# Side-chain recognition between a minibinder and a bulb-type lectin domain

The target was a bulb-type lectin domain-containing protein from Percomorphaceae: MSKSFISTNQELRRGDSLVSNNGDCKAVFQDDGNFVLYMLIPVSKWIPVWASNTVGPNPYRLILQADTNLVIYDKTYNPVWASGNYDPKGGHQRMRLTLTDDAKLQVEDDAKPIWCNGCRL

The starting binder had 70 residues: GPFSYEVFVYEKGGSYYFIVIAPDGSATIYELPSVSPSIAESIRRAIEDAEDDEELEEIIKVIEIAARNQ

Predicted starting complex, target first:
Amino acid sequence: MSKSFISTNQELRRGDSLVSNNGDCKAVFQDDGNFVLYMLIPVSKWIPVWASNTVGPNPYRLILQADTNLVIYDKTYNPVWASGNYDPKGGHQRMRLTLTDDAKLQVEDDAKPIWCNGCRL
Amino acid sequence: GPFSYEVFVYEKGGSYYFIVIAPDGSATIYELPSVSPSIAESIRRAIEDAEDDEELEEIIKVIEIAARNQ
């Protein structure tokens, strides 16, 4: 079941996606290991506009962590990609990774954007 | 032909630029610094494969939104 966000300590695995509320954007953790943001155009074509660039056999799960980091791990929890935000105190329990209707993939901490996929906050 | 939008793709310094020439001859440059080579190539192929001006205009809107976000 696809939704526009995941919350603190939730994960996406290969085959999982986020879909924006208007249905015009999707972020897909692909079976090839890449995490890709697409925008829909009216002829039912999806145009990719951002990727984690993690094609390979190892990327397995993407986790929104309570230390504010967004991390793609392999099966043995070695990091293969990260957003790079980090609060060593941890304990951030009201976070979301949200795909917006205007094609932003962002981490929100208590509804405040703190990271975006190469986009401005 | 020259009666429609033209779009050119240009890479410099690890960033991709999409140069859009409107039917009136005006040019807009969109910078996508966070776009990988594979994503840029996918967009370029979508531009090349567009069936008509309406599809091309929709792809240009995608480029514009992606650039504004960056």
């Amino acid at each position: 079941m696809s939704k526009s966000f995941i919350s603190t300590n939730q994960e996406l695995r290969r085959g999982d996606s986020l879909v924006s509320n208007n249905g015009d954007c999707k972020a897909v953790f692909q079976d090839d290991g890449n995490f890709v943001l697409y925008m829909l155009i009216p002829v039912s074509k999806w145009i990719p506009v951002w990727a984690s660039n993690t094609v390979g056999p190892n990327p397995y799960r993407l986790i929104l962590q309570a230390d504010t980091n967004l991390v793609i791990y392999d099966k043995t929890y070695n990091p293969v990609w990260a957003s790079g935000n980090y609060d060593p105190k941890g304990g951030h329990q009201r976070m979301r990774l949200t795909l917006t209707d205007d094609a932003k993939l962002q981490v929100e901490d208590d509804a405040k954007p703190i990271w975006c996929n190469g986009c401005r906050l | 032909g020259p009666f429609s939008y033209e779009v050119f793709v240009y890479e410099k310094g690890g960033s991709y630029y999409f140069i859009v020439i409107a039917p009136d001859g005006s040019a807009t440059i969109y910078e996508l610094p966070s776009v990988s080579p594979s994503i840029a190539e996918s967009i370029r192929r979508a531009i090349e494969d567009a069936e008509d001006d309406e599809e091309l205009e929709e792809i240009i809107k995608v480029i514009e939104i992606a650039a504004r976000n960056q």

All structures and effects described here were predicted, and none was measured.

The site centred on the target's stretch from Met39 to Asn53, rich in nonpolar strand residues, and extended to Asp102–Lys104 and Gly118–Arg120. The binder met it with two helices and the loop preceding the first. Each variant was made from, and compared with, the best design so far, called the template.

## E58F and Q70E

Glu58, in the binder's second helix, lay against target Ile41 and Pro42, while the terminal Gln70 grazed target Gly118, Cys119 and Arg120. With E58F and Q70E, predicted binding was much weaker. Phe58 kept the same partners, Glu70 had no stable contact, and the binder shifted, losing hydrogen bonds to the target backbone at Gly118 and Asp102 while gaining one at Val49. The bulky ring may have displaced the helix, but the substitutions were not tested separately.

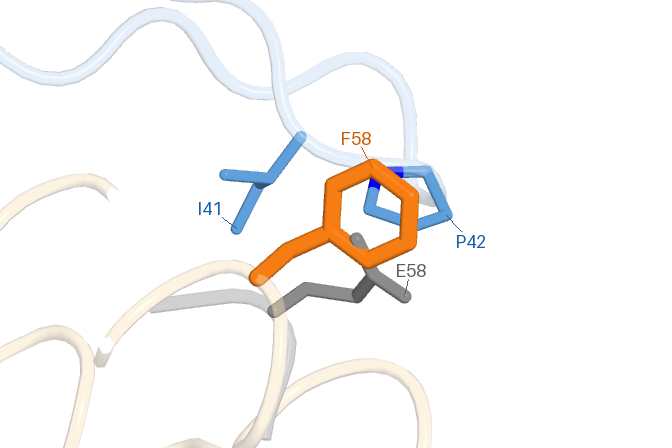
E58F beside target Ile41 and Pro42, with the old side chain gray, the new one orange and target residues blue. Only one of the repeated predictions is pictured each time, with dashes for its possible hydrogen bonds; the text counts only contacts that most of the models share.

## V35F and S42F

Binder Val35, in the loop, brushed target Val49, and Ser42, in the first helix, rested on target Pro48. The modelled interaction got far weaker when V35F and S42F were combined. No reliable pose emerged, perhaps because one or both rings needed more room than the interface offered.

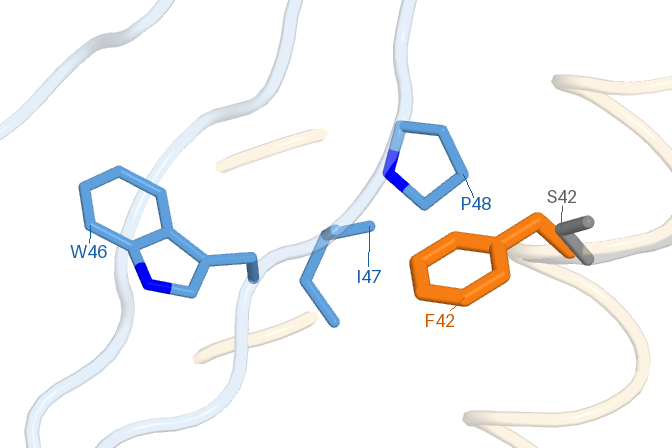
S42F overlaid on the template's pose, with target Trp46, Ile47 and Pro48.

## S36L

Ser36, in the binder's loop, formed a hydrogen bond with target Asn53. S36L gave a much lower predicted affinity, and the binder could not be placed with confidence. Leucine has no hydroxyl to make that bond, which this template may have depended on.

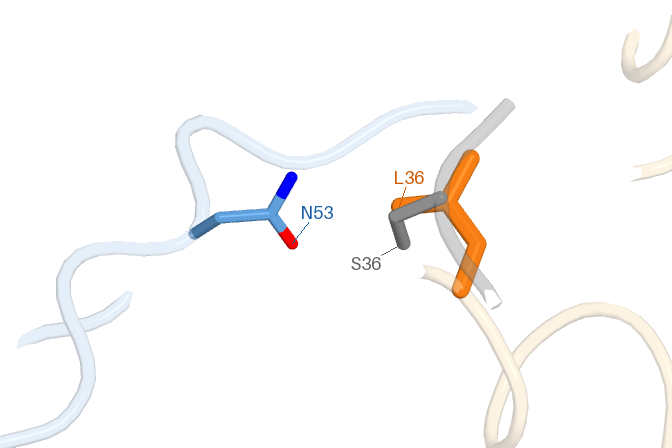
S36L beside target Asn53.

## E55V

In the binder's second helix, Glu55 touched target Val43 and formed a salt bridge with target Lys45. After E55V, predicted binding was far weaker, with no dependable pose. A short, uncharged valine cannot pair with lysine and is also less suited to a helix, so either change could have mattered.

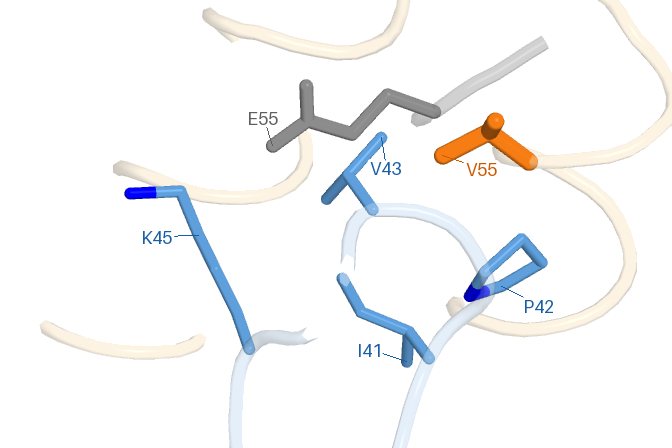
E55V with target Ile41, Pro42, Val43 and Lys45.

## E58D

E58D shortened the binder side chain lying against target Ile41 and Pro42 by one methylene, keeping its charge. The modelled interaction got stronger, and this variant became the template. Asp58 touched the same two residues, so the contacts did not explain the gain, though a shorter side chain may have fitted more comfortably.

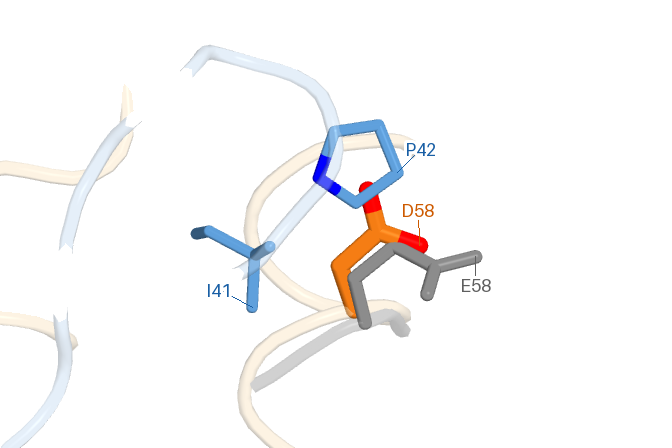
E58D beside target Ile41 and Pro42.

## I39E

Ile39, in the binder's first helix, lay across target Pro48, Val49, Trp50 and Ala51. Predicted affinity was much lower with I39E. The binder adopted a different pose, in which Glu39 touched target Ile47 and Pro48. A carboxylate is costly to remove from water, and this nonpolar patch probably offered little compensation.

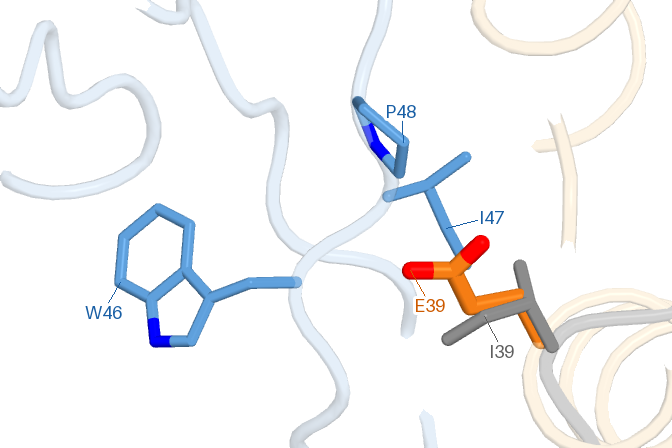
I39E with target Trp46, Ile47 and Pro48, the old binder overlaid on the new pose.

## R68E

Arg68, near the end of the binder's second helix, hydrogen-bonded through its backbone to target Arg120. The charge reversal R68E made predicted binding much weaker. Glu68 held no lasting contact, and binder Ser34 and Asn69 lost their hydrogen bonds to the target backbone at Gly118 and Arg120. Since the original contact used the backbone, the new charge may have acted indirectly, by unsettling the helix end.

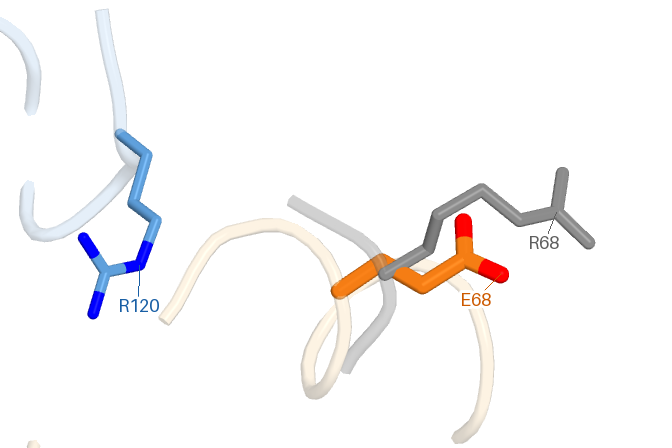
R68E near target Arg120.

## R68K

R68K kept the positive charge at the same binder position, whose backbone bonded to target Arg120. Predicted affinity was essentially unchanged, and the template was retained. Lys68 also lacked a stable contact, which suggested that the bond was dispensable and that charge better explained the result with glutamate.

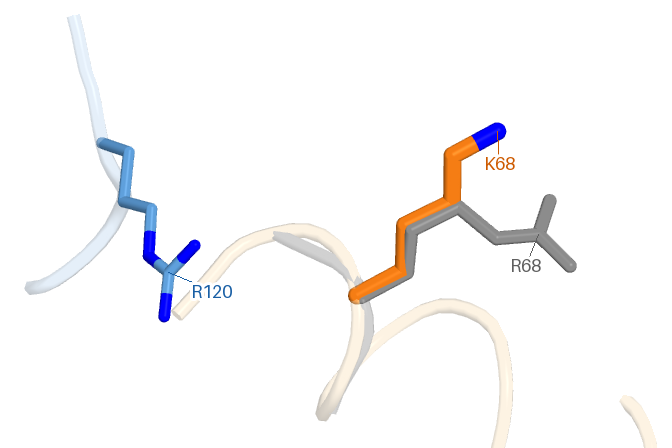
R68K near target Arg120.

## I39R and E55D

I39R replaced the binder's isoleucine on target Pro48 through Ala51, and E55D shortened the glutamate that touched target Val43 and paired with Lys45. Together they left the modelled interaction far weaker, without a credible pose. Arginine would bring charge to a nonpolar patch, and aspartate might fall short of the lysine, but their shares of the loss were unknown.

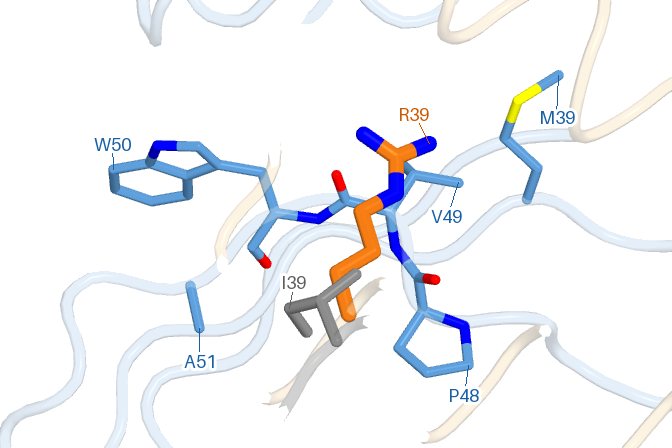
I39R overlaid on the template's pose, with target Met39, Pro48, Val49, Trp50 and Ala51.

## I59K and R68W

Binder Ile59 lightly touched target Ile41 and Ile47, and Arg68 made its backbone bond to target Arg120. For I59K with R68W, predicted binding was much weaker and the pose uncertain. A charge beside two isoleucines could have been responsible, as could the exchange of a positive side chain for a bulky ring.

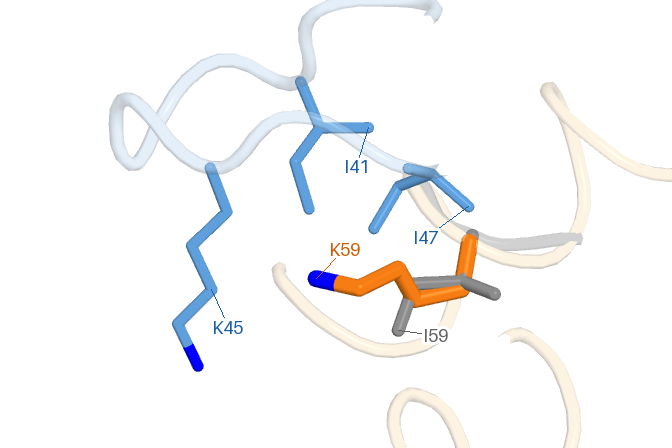
I59K overlaid on the template's pose, with target Ile41, Lys45 and Ile47.

## S36L and A66M

S36L, at the binder's hydrogen bond to target Asn53, was now joined by A66M, at a second-helix alanine resting on target Val49. Predicted affinity was higher, and the variant became the template, with Asp58 carried along.

Leu36 lay against target Ala51 and Asn53, and Met66 stayed on Val49, while binder Ser34 and Asn69 lost hydrogen bonds to the target backbone at Gly118 and Ala103. Added nonpolar contact plausibly outweighed these losses. S36L alone had fared badly on the starting design, so its effect appeared to depend on Met66, Asp58 or both; A66M was never tested alone.

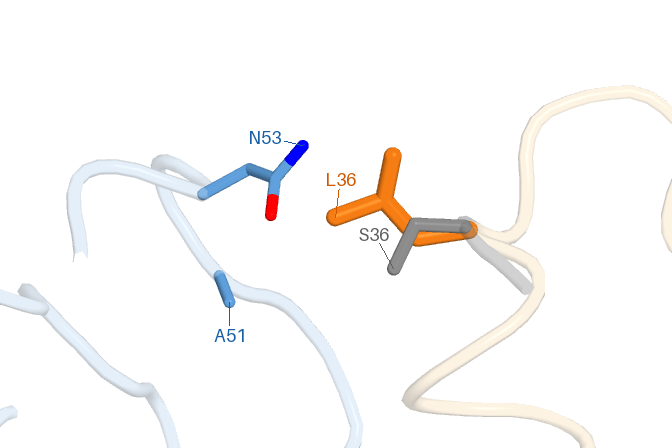
S36L beside target Ala51 and Asn53.

## I43S and V62I

Ile43, in the binder's first helix, skimmed target Ile47 and Pro48, while Val62, in the second, sat against target Met39 and Ile47. The modelled interaction got much weaker with I43S and V62I, and no convincing pose was found. Serine may have removed nonpolar support from the helix, or isoleucine's extra carbon may have crowded a close fit.

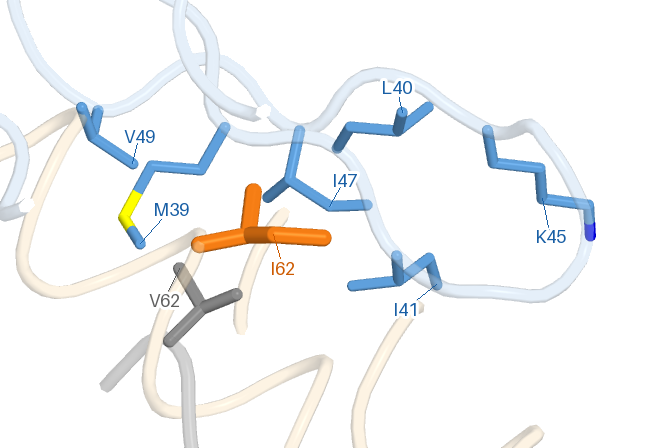
V62I overlaid on the template's pose, with target Met39, Leu40, Ile41, Lys45, Ile47 and Val49.

## I60V

Ile60, in the binder's second helix, had no persistent contact with the target. I60V left predicted binding about the same and was not kept. Val60 made no stable contact either, so the missing carbon probably mattered little to recognition.

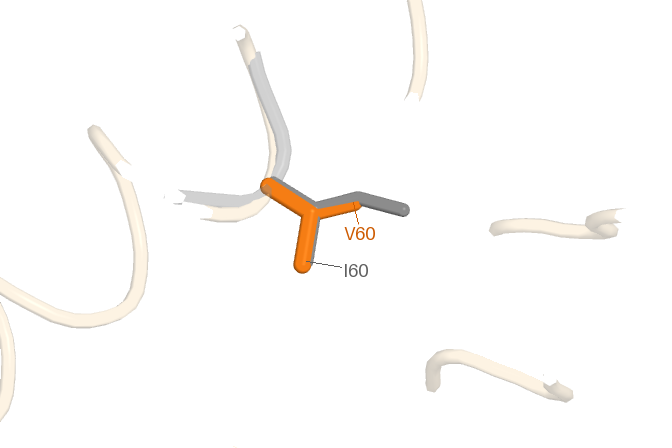
I60V, with no target residue near enough to draw.

## S26E

Ser26 lay in the binder's third strand, clear of the target. Predicted affinity hardly moved with S26E, and the template stood. Glu26 also stayed clear, presumably too distant for its charge to matter.

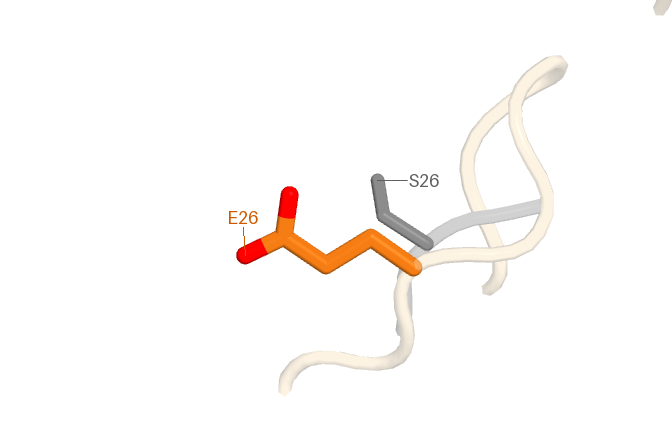
S26E, with no target residue close enough to show.

## G1D and S26E

G1D, at the binder's amino terminus, was combined with S26E; neither original residue engaged the target. The modelled interaction remained much as it was, and neither substitution was carried forward. Both acidic side chains stayed off the interface, where extra charge was apparently tolerated.

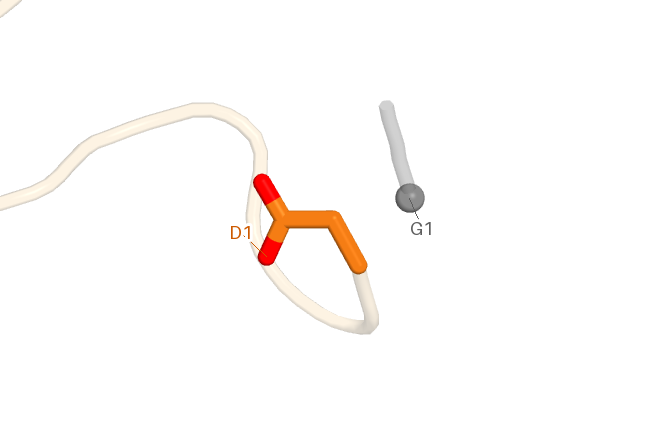
G1D, with the old binder overlaid on the new pose and no target residue near enough to draw.

## D58T and M66L

Binder Asp58 touched target Ile41 and Pro42, and Met66 touched target Val49. D58T with M66L made predicted binding far weaker. Both new residues kept those partners, but binder Glu55 lost target Val43 and, along with Ile59, gained target Ile41, while binder Ala46 reached target Ile47. These added contacts did not account for the loss. Branched side chains may have fitted less well at either position.

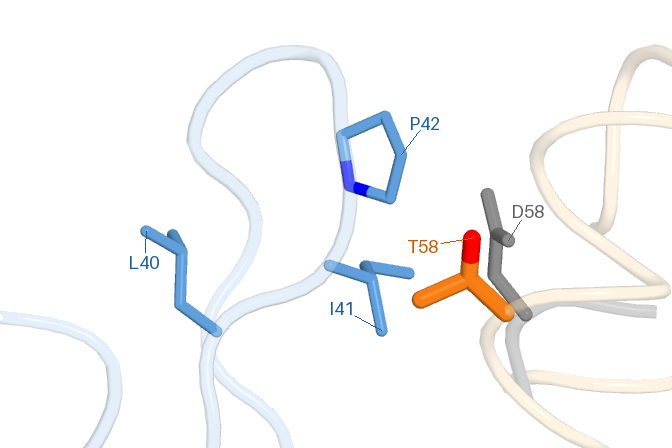
D58T with target Leu40, Ile41 and Pro42.

## D58S and Q70M

D58S altered the binder's contact with target Ile41 and Pro42, and Q70M replaced the terminal residue, whose backbone now bonded to target Arg120. Predicted affinity was about level with the template's, and the pair was not adopted. Ser58 touched only Ile41, and Met70 preserved the backbone bond. Binder Ser34 regained its bond to target Gly118, while Ser42 lost target Pro48. Position 58 thus seemed able to do without a charge, at least alongside Met70.

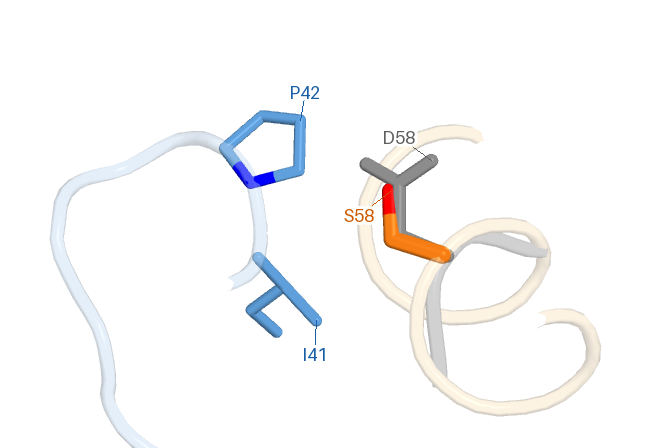
D58S beside target Ile41 and Pro42.

## The final design and the target's preferences

The best design carried S36L, E58D and A66M: GPFSYEVFVYEKGGSYYFIVIAPDGSATIYELPSVLPSIAESIRRAIEDAEDDEELEDIIKVIEIMARNQ

Its interface was modelled with confidence, and its predicted binding was much stronger than that of the starting design.

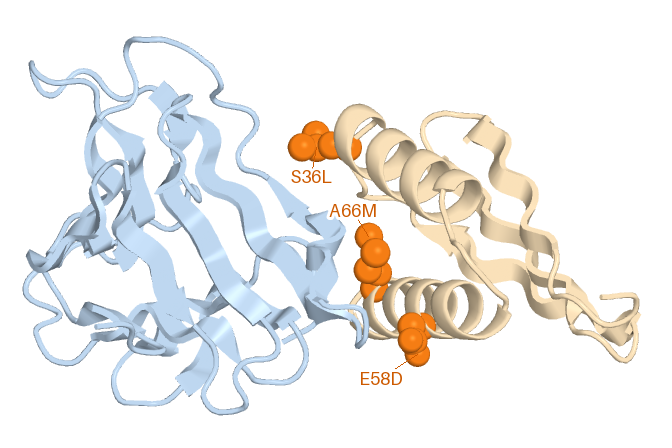
The final complex, with the target pale blue, the binder pale orange and side chains that differ from the start as orange spheres.

The predictions favored nonpolar binder side chains over the target's strands: Ile39 on Pro48, Val49 and Trp50, Val62 on Met39 and Ile47, and Ile65 on Met39. Leu36, on target Ala51 and Asn53, and Met66, on target Val49, were favored as a pair in the presence of Asp58.

Polar residues completed the modelled interface. Binder Glu55 supplied a long acidic side chain for target Lys45, and small side chains at binder positions 42 and 58 lay against target Pro48 and Ile41. Binder Asn69 bonded to the target backbone at Asp102 and Arg120, and position 68 accepted either arginine or lysine.

The clearest things to avoid, by these predictions, were an acid at binder position 39 or 68, loss of the charge partner for target Lys45, and Leu36 on its own. Aromatic rings at binder positions 35, 42, 58 and 68 were also suspect, though each was tested only alongside another substitution.